Substitutions in an antibody Fv against a bacterial DUF488 family protein

The starting design is an antibody Fv that sits across the loops and neighboring helices of a bacterial DUF488 family protein.

Target sequence: MIEVRRIYDGLNKDNFNVFVDRLYPRGVKKENFNNVLWAKDLTPSSELRKAYHNKEISFKEFSDSYFKELNGNRDLSFLKGKDIVLLTAVKDIDKSHIPTLLKYLNENL

Starting Fv: VH: QVQLVQSGAEVKKPGASVKVSCKAFGYDFTDSYMHWVRQAPGQGLEWVGWINADYDDTNYAQKFQGRVTMTRDTSISTAYMELSRLRSDDTAVYYCAREGPEKLYLGIWGQGTMVTVSS VL: DIQMTQSPSSVSASVGDRVTIACRASESISDELNWYQQRPGKAPQLLIYAASKLHSGVPSRFSGSGSGTDFTLTINSLQPEDFATYYCQQYYDSPLTFGGGTKLEIK

Predicted structure:
């Protein structure tokens, strides 16, 4: 089971909380982040983020390329067999990297 | 080499606005928060706010809320700080500073932009 | 807001001296304290982060210590380039706040 939340909406203490943004979530105190796994390795590459932010590629092109980056032989053992909360600071989740990551994890966990 | 290069000095009258730029070199601009810090002549350092260069989120010190706007243009790796309704006590050197990737420290600073507000 | 108080506000010292600068937070900030050096007419430069960790390229004569509310910066064997103003800065909570500075002057 994988749930998606904005980190500012709070943690789920019963689940495995995983933060999946590139940057530390400013406004979240260190003590409230201590029990969160920061999985930076699951985030899109710099090149891909720049291309998307600069409108050089569409969301579909971004999503397809990011999915290919994720397929690059990853160790997901730290996530297997757990009820997961994917945490993000992104406001517009549907236009972010999150839908692609969720699809990948649902297919590979 | 990582560096931040700011726009040149500005002289403004009270009530005007100023927009300071900060161009980043040598690192992935979207992989860091950019902070703005000011220093009035002969005074200490004062934090103005930050912008998340990745997705354009901002946070401002309460003192500047409603007068400051921070933006960025990722295509030219440039952050901006605009301060409106200027007063004489806004006279200061304005610095941009890059946040460290995993810890909040300001490791790389721009050279500073002097903004003088006088009638 | 978390208030940061530095002492002394200025200190006179000679090349080769050992100098200690104090920084006190109005509430516990754990180890989330940075130290910056600012030479006259220059931008600040990071010296120490996380209370005690030397930033890359900073000489080992600089050291930091402390946790909670009381922090110190120590400069062993002062060099001519060390005469500057030093600022502590907490990053435990928003807004980020700086100490008032300690000006280190040549005697």
């Amino acid at each position: 089971m994988i749930e998606v939340r904005r980190i500012y909406d709070g943690l789920n203490k019963d689940n495995f909380n995983v933060f999946v943004d590139r940057l530390y979530p400013r406004g979240v105190k260190k003590e409230n982040f201590n029990n969160v796994l920061w999985a930076k390795d699951l985030t899109p590459s710099s090149e891909l983020r720049k291309a998307y932010h600069n409108k050089e590629i569409s969301f579909k092109e971004f999503s397809d390329s990011y999915f290919k980056e994720l397929n690059g032989n990853r160790d997901l053992s730290f996530l297997k067999g757990k009820d997961i909360v994917l945490l993000t600071a992104v406001k517009d989740i549907d236009k972010s990297h999150i839908p692609t990551l969720l699809k990948y994890l649902n297919e590979n966990l | 080499q990582v560096q931040l290069v700011q726009s040149g000095a500005e002289v403004k009258k009270p009530g005007a606005s100023v927009k300071v730029s900060c161009k980043a070199f040598g690192y992935d601009f979207t992989d860091s928060y950019m902070h703005w810090v000011r220093q009035a002549p002969g005074q200490g350092l004062e934090w103005v706010g930050w912008i998340n260069a990745d997705y354009d989120d901002t946070n401002y010190a309460q003192k500047f809320q409603g007068r400051v706007t921070m933006t960025r243009d990722t295509s030219i790796s440039t952050a901006y700080m605009e301060l409106s309704r200027l007063r004489s006590d806004d006279t200061a050197v304005y610095y941009c500073a890059r946040e460290g990737p995993e810890k909040l420290y300001l490791g790389i600073w721009g050279q500073g932009t002097m903004v003088t507000v006088s009638s | 807001d978390i208030q940061m108080t530095q002492s002394p506000s200025s200190v006179s010292a000679s090349v080769g001296d050992r100098v200690t600068i104090a920084c006190r937070a109005s509430e516990s900030i754990s180890d989330e304290l940075n130290w910056y050096q600012q030479r006259p007419g220059k931008a600040p430069q990071l010296l120490i982060y996380a209370a005690s960790k030397l930033h890359s390229g900073v000489p080992s004569r600089f050291s930091g210590s402390g946790s909670g509310t009381d922090f110190t910066l120590t400069i062993n064997s002062l060099q001519p380039e060390d005469f500057a103003t030093y600022y502590c800065q907490q990053y435990y909570d928003s807004p980020l706040t700086f100490g008032g500075g300690t000006k280190l002057e040549i005697k």

All structures here are predictions, and the changes in binding are computed from them rather than measured. Numbering runs sequentially along each chain, not by an antibody scheme. Antibody residues are marked heavy or light, and unmarked residues are the target's.

The Fv presents an acidic face to a basic surface. Arg26 lies among heavy Tyr33, heavy Trp50 and heavy Leu104 and forms a salt bridge with heavy Glu99. Aspartates in CDR-H1 and CDR-H2 gather around Arg49 on a target helix, while the light chain meets Lys29, Lys30 and Glu31. Each mutant is made from, and compared with, the best design so far, called the baseline.

The first substitution, heavy D54E, lengthens an aspartate that pairs with Arg49 and hydrogen-bonds to His53. Predicted affinity is essentially unchanged, so the aspartate stays. Glutamate keeps both partners and lies against Arg49, but its backbone hydrogen bond to His53 is gone and heavy Tyr55 leaves Ala89. The gains and losses may simply cancel.

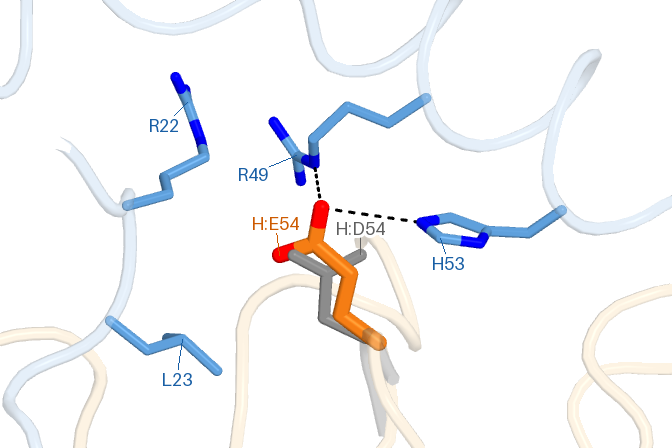
Heavy D54E with the old side chain in gray, the new one in orange, and target Arg22, Leu23, Arg49 and His53 in blue. Here and below, any dashes link polar atoms that lie close in one sampled model; the description keeps to bonds found in a majority of the models.

Heavy D31S replaces an aspartate that forms salt bridges with Arg22 and Arg49. The mutant ranks lower. Serine only grazes Arg22 and Leu23, and a neutral hydroxyl is probably a poor replacement for a carboxylate between arginines.

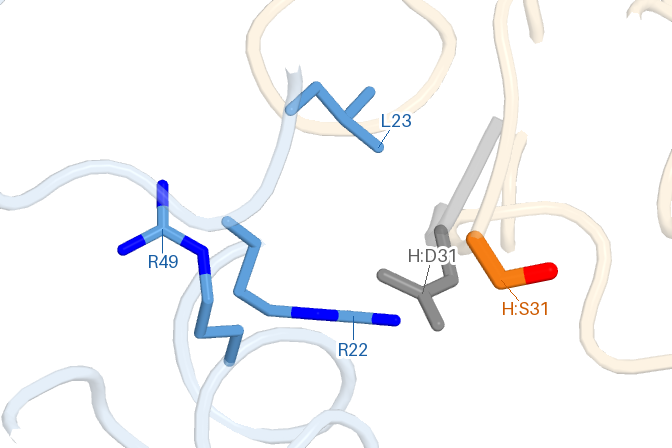
Heavy D31S beside target Arg22, Leu23 and Arg49.

In CDR-H3, heavy P101Y puts an aromatic ring where proline has no consistent target contact. The calculation disfavors it. Tyrosine merely brushes Lys40, although heavy Asp54 adds packing against Arg49 and heavy Glu102 against Trp38. These contacts do not explain the loss; perhaps proline helps shape the loop.

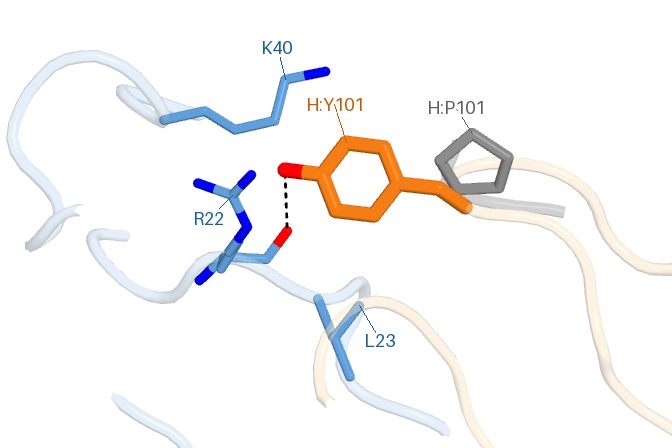
Heavy P101Y with target Arg22, Leu23 and Lys40.

Light S94D changes a CDR-L3 serine that likewise has no steady partner. Predicted affinity is higher, and this becomes the baseline. The aspartate forms a salt bridge with Arg26, whose guanidinium can engage several carboxylates, and that is the likely source of the gain. Heavy Pro101 also gains a backbone hydrogen bond with Tyr24 and heavy Glu102 meets Trp38, while heavy Tyr55 leaves Ala89 and heavy Leu104 leaves Arg26.

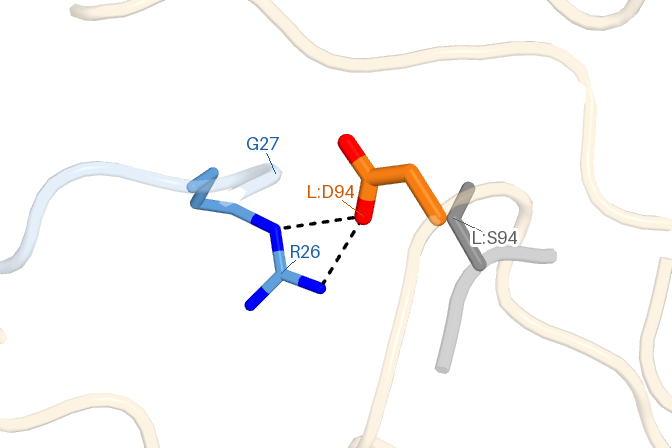
Light S94D near target Arg26 and Gly27.

Heavy D28T removes an aspartate that, in this baseline, hydrogen-bonds to Ser46 and pairs with Lys50. The mutant ranks about level and is not kept. Threonine makes only glancing contact with Ser46, but heavy Asp31 picks up a hydrogen bond to that serine, which may offset part of the loss.

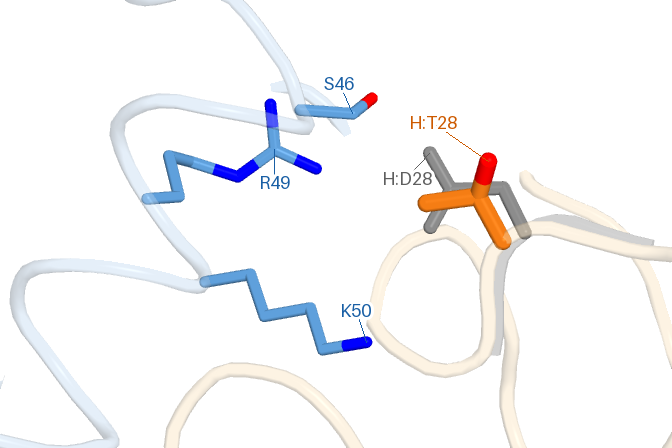
Heavy D28T alongside target Ser46, Arg49 and Lys50.

Heavy S32Y enlarges a serine that just reaches Leu23. The result is a predicted loss. Tyrosine engages Leu23 no better. Despite some new packing nearby, hydrogen bonds from heavy Ser75 to Asn54 and heavy Pro101 to Tyr24 disappear, as does the salt bridge from heavy Glu102 to Lys40. The bulk seems to disturb how the loops sit.

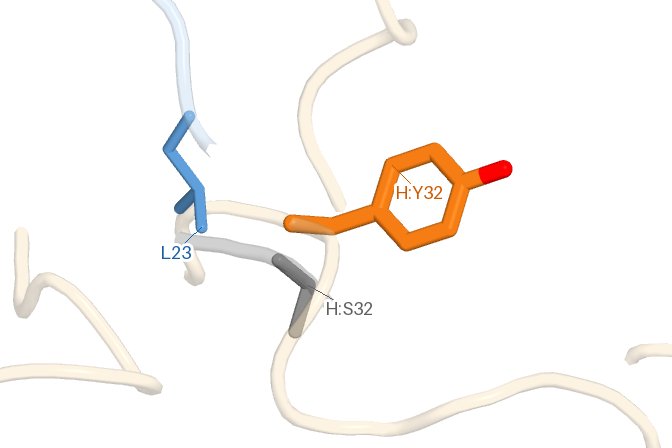
Heavy S32Y next to target Leu23.

Light D94T exchanges the aspartate paired with Arg26 for threonine. Predicted affinity is lower. The salt bridge is gone, threonine only skims Gly27, and heavy Pro101 loses its bond to Tyr24. With serine and threonine both ranking below aspartate, the charge appears to be what matters here.

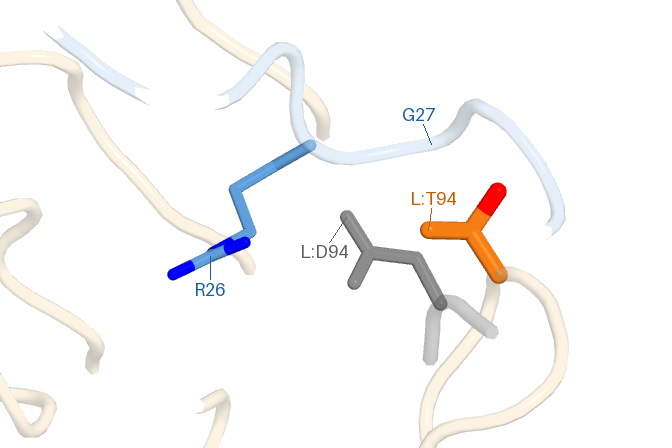
Light D94T with target Arg26 and Gly27.

In CDR-H2, heavy Y55L replaces a tyrosine that rests on Val90 and hydrogen-bonds to His97. The calculation favors leucine, and it is carried forward. It gives up the hydrogen bond but nestles against both Ala89 and Val90. This small nonpolar patch probably suits a compact aliphatic side chain better than a long phenol.

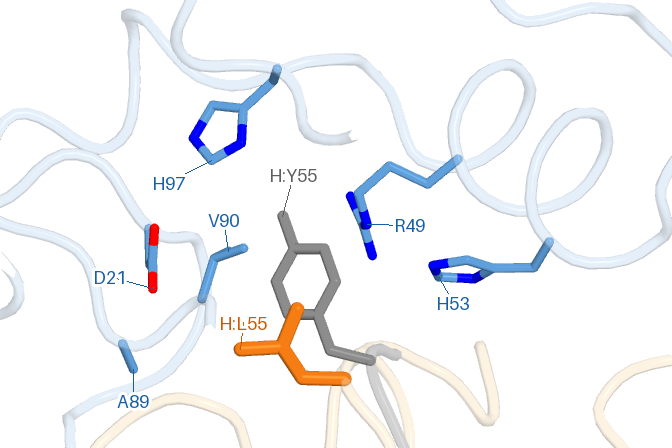
Heavy Y55L among target residues including Ala89, Val90 and His97.

Heavy E102D shortens a glutamate that lies along Trp38 and pairs with Lys40. This mutant ranks lower. Aspartate keeps the salt bridge but loses Trp38, suggesting that the extra methylene provides useful packing. A salt bridge that heavy Asp28 makes with Arg49 in this baseline is also lost.

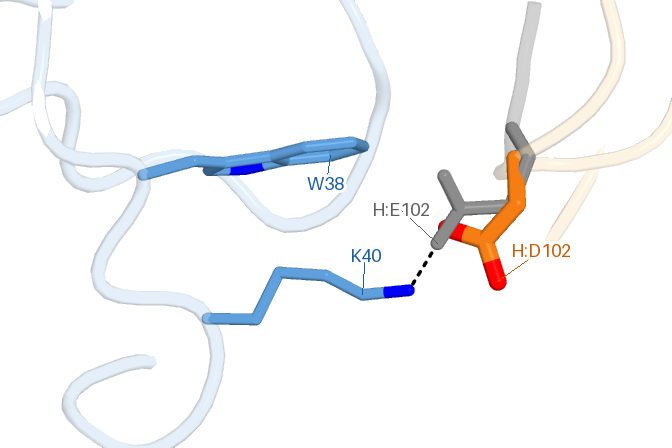
Heavy E102D beside target Trp38 and Lys40.

Heavy E99K reverses the charge of the glutamate that lies against Arg26 and pairs with it. The predicted loss is large. The mutant cannot be placed reliably on the target, so there are no new contacts to read. Most likely, repulsion has replaced an attraction at the center of the interface.

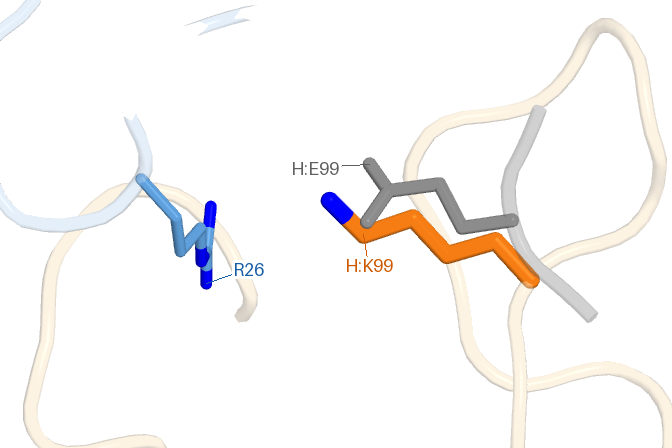
Heavy E99K with target Arg26.

Heavy K103Q neutralizes a lysine that leans on Tyr24. It is disfavored by the calculation. Glutamine stays against Tyr24 and even hydrogen-bonds to its backbone, and other contacts form elsewhere. However, heavy Asp28 and heavy Asp31 lose their salt bridges to Arg49, and heavy Tyr33 loses its packing with Tyr24. Those losses may outweigh the gains.

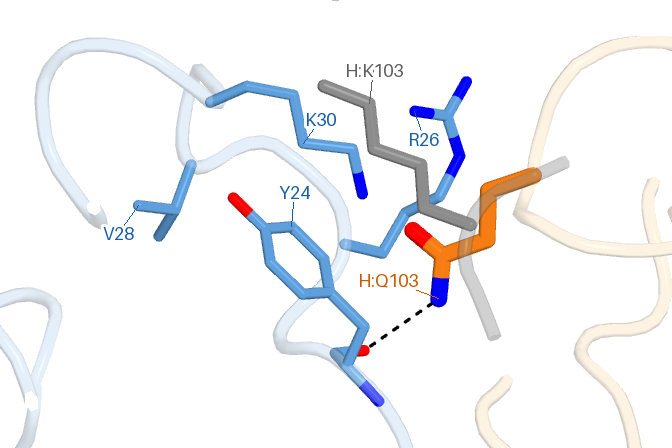
Heavy K103Q near target Tyr24, Arg26, Val28 and Lys30.

Light S30E adds an acid in CDR-L1, where serine makes no lasting contact. Predicted affinity is lower. Glutamate does pair with Lys30, but heavy Pro101 and heavy Lys103 let go of Tyr24, and heavy Glu102 of Trp38. The new salt bridge apparently does not repay the loosening of CDR-H3.

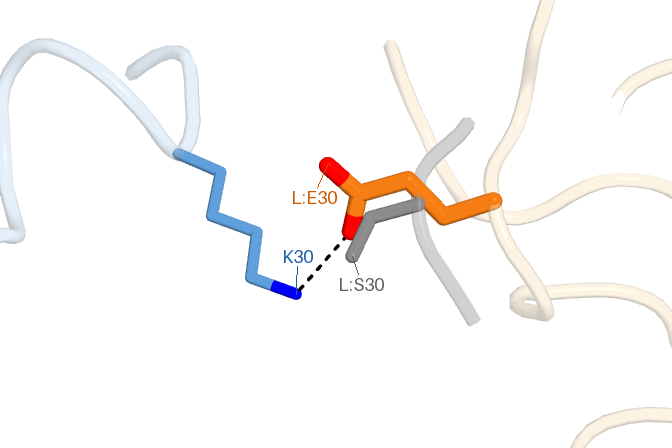
Light S30E next to target Lys30.

Heavy K103V puts a short, branched side chain in place of the lysine on Tyr24. The mutant ranks below the baseline. Valine finds no stable partner, and although some packing appears elsewhere, light Asp94 loses its salt bridge and CDR-H3 loses contacts with Tyr24 and Trp38. Since glutamine also falls short, lysine's length or charge may help seat the loop.

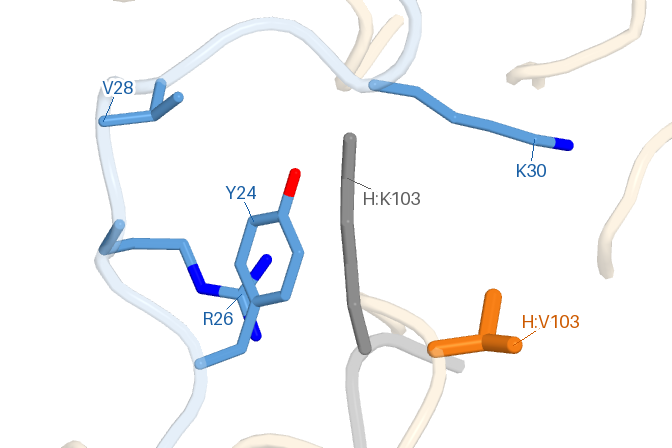
Heavy K103V with target Tyr24, Arg26, Val28 and Lys30.

Heavy T30I trades a threonine that hydrogen-bonds to Arg49 for a larger, nonpolar residue. This brings a predicted gain and joins the baseline. Isoleucine lies along the helix against Ser46, Arg49, Lys50 and His53. Arginine and lysine have long aliphatic stems, and covering them plausibly outweighs losing the hydrogen bond and the links from heavy Asp28 to Ser46 and Arg49. Heavy Pro101 also settles onto Leu23.

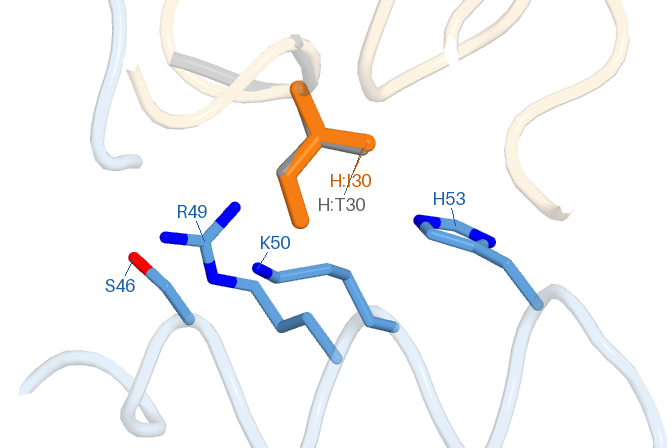
Heavy T30I alongside target Ser46, Arg49, Lys50 and His53.

Heavy H35W enlarges a histidine that now sits against Arg26. The calculation disfavors the substitution. Tryptophan still contacts Arg26 but gains no new partner, while packing is lost between heavy Pro101 and Leu23 and between light Tyr92 and Glu31. The indole may crowd an already filled site.

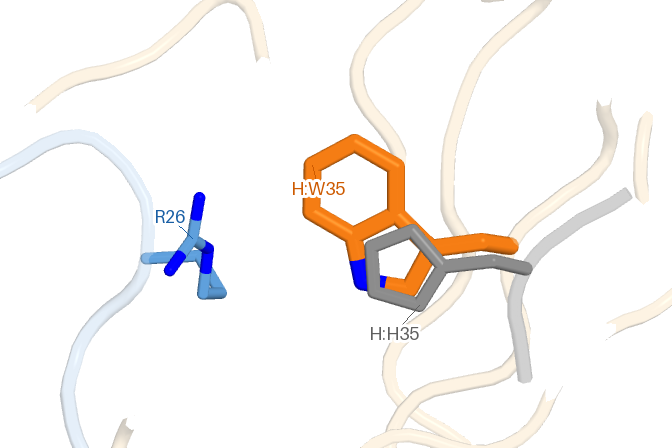
Heavy H35W beside target Arg26.

The best design carries light S94D, heavy Y55L and heavy T30I. It ranks far higher than the start, and its interface is predicted with confidence.

Final Fv: VH: QVQLVQSGAEVKKPGASVKVSCKAFGYDFIDSYMHWVRQAPGQGLEWVGWINADLDDTNYAQKFQGRVTMTRDTSISTAYMELSRLRSDDTAVYYCAREGPEKLYLGIWGQGTMVTVSS VL: DIQMTQSPSSVSASVGDRVTIACRASESISDELNWYQQRPGKAPQLLIYAASKLHSGVPSRFSGSGSGTDFTLTINSLQPEDFATYYCQQYYDDPLTFGGGTKLEIK

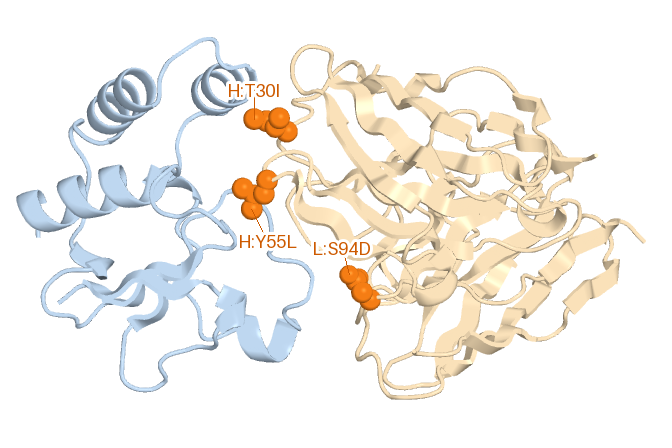
The final complex, with the target pale blue, the Fv pale orange, and light S94D, heavy Y55L and heavy T30I as orange spheres.

For this target, the predictions favor a binder that surrounds Arg26 with acids, heavy Glu99 and light Asp94, and with the rings of heavy Tyr33, heavy His35 and heavy Trp50. They favor carboxylates facing Arg49 at heavy 31 and heavy 54, where the latter accepts either length; the acid at heavy 28 appears more dispensable. Aliphatic side chains are preferred at heavy 30, with isoleucine along the helix, and at heavy 55, with leucine on Ala89 and Val90. CDR-H3 ranks best with heavy Pro101, heavy Glu102 spanning Trp38 and Lys40, and heavy Lys103 against Tyr24.

Above all, the predictions argue against a positive charge at heavy 99. They also disfavor neutralizing heavy Asp31 or light Asp94, placing bulky aromatics at heavy 32, 35 or 101, and adding a salt bridge from light 30 at the expense of the CDR-H3 contacts.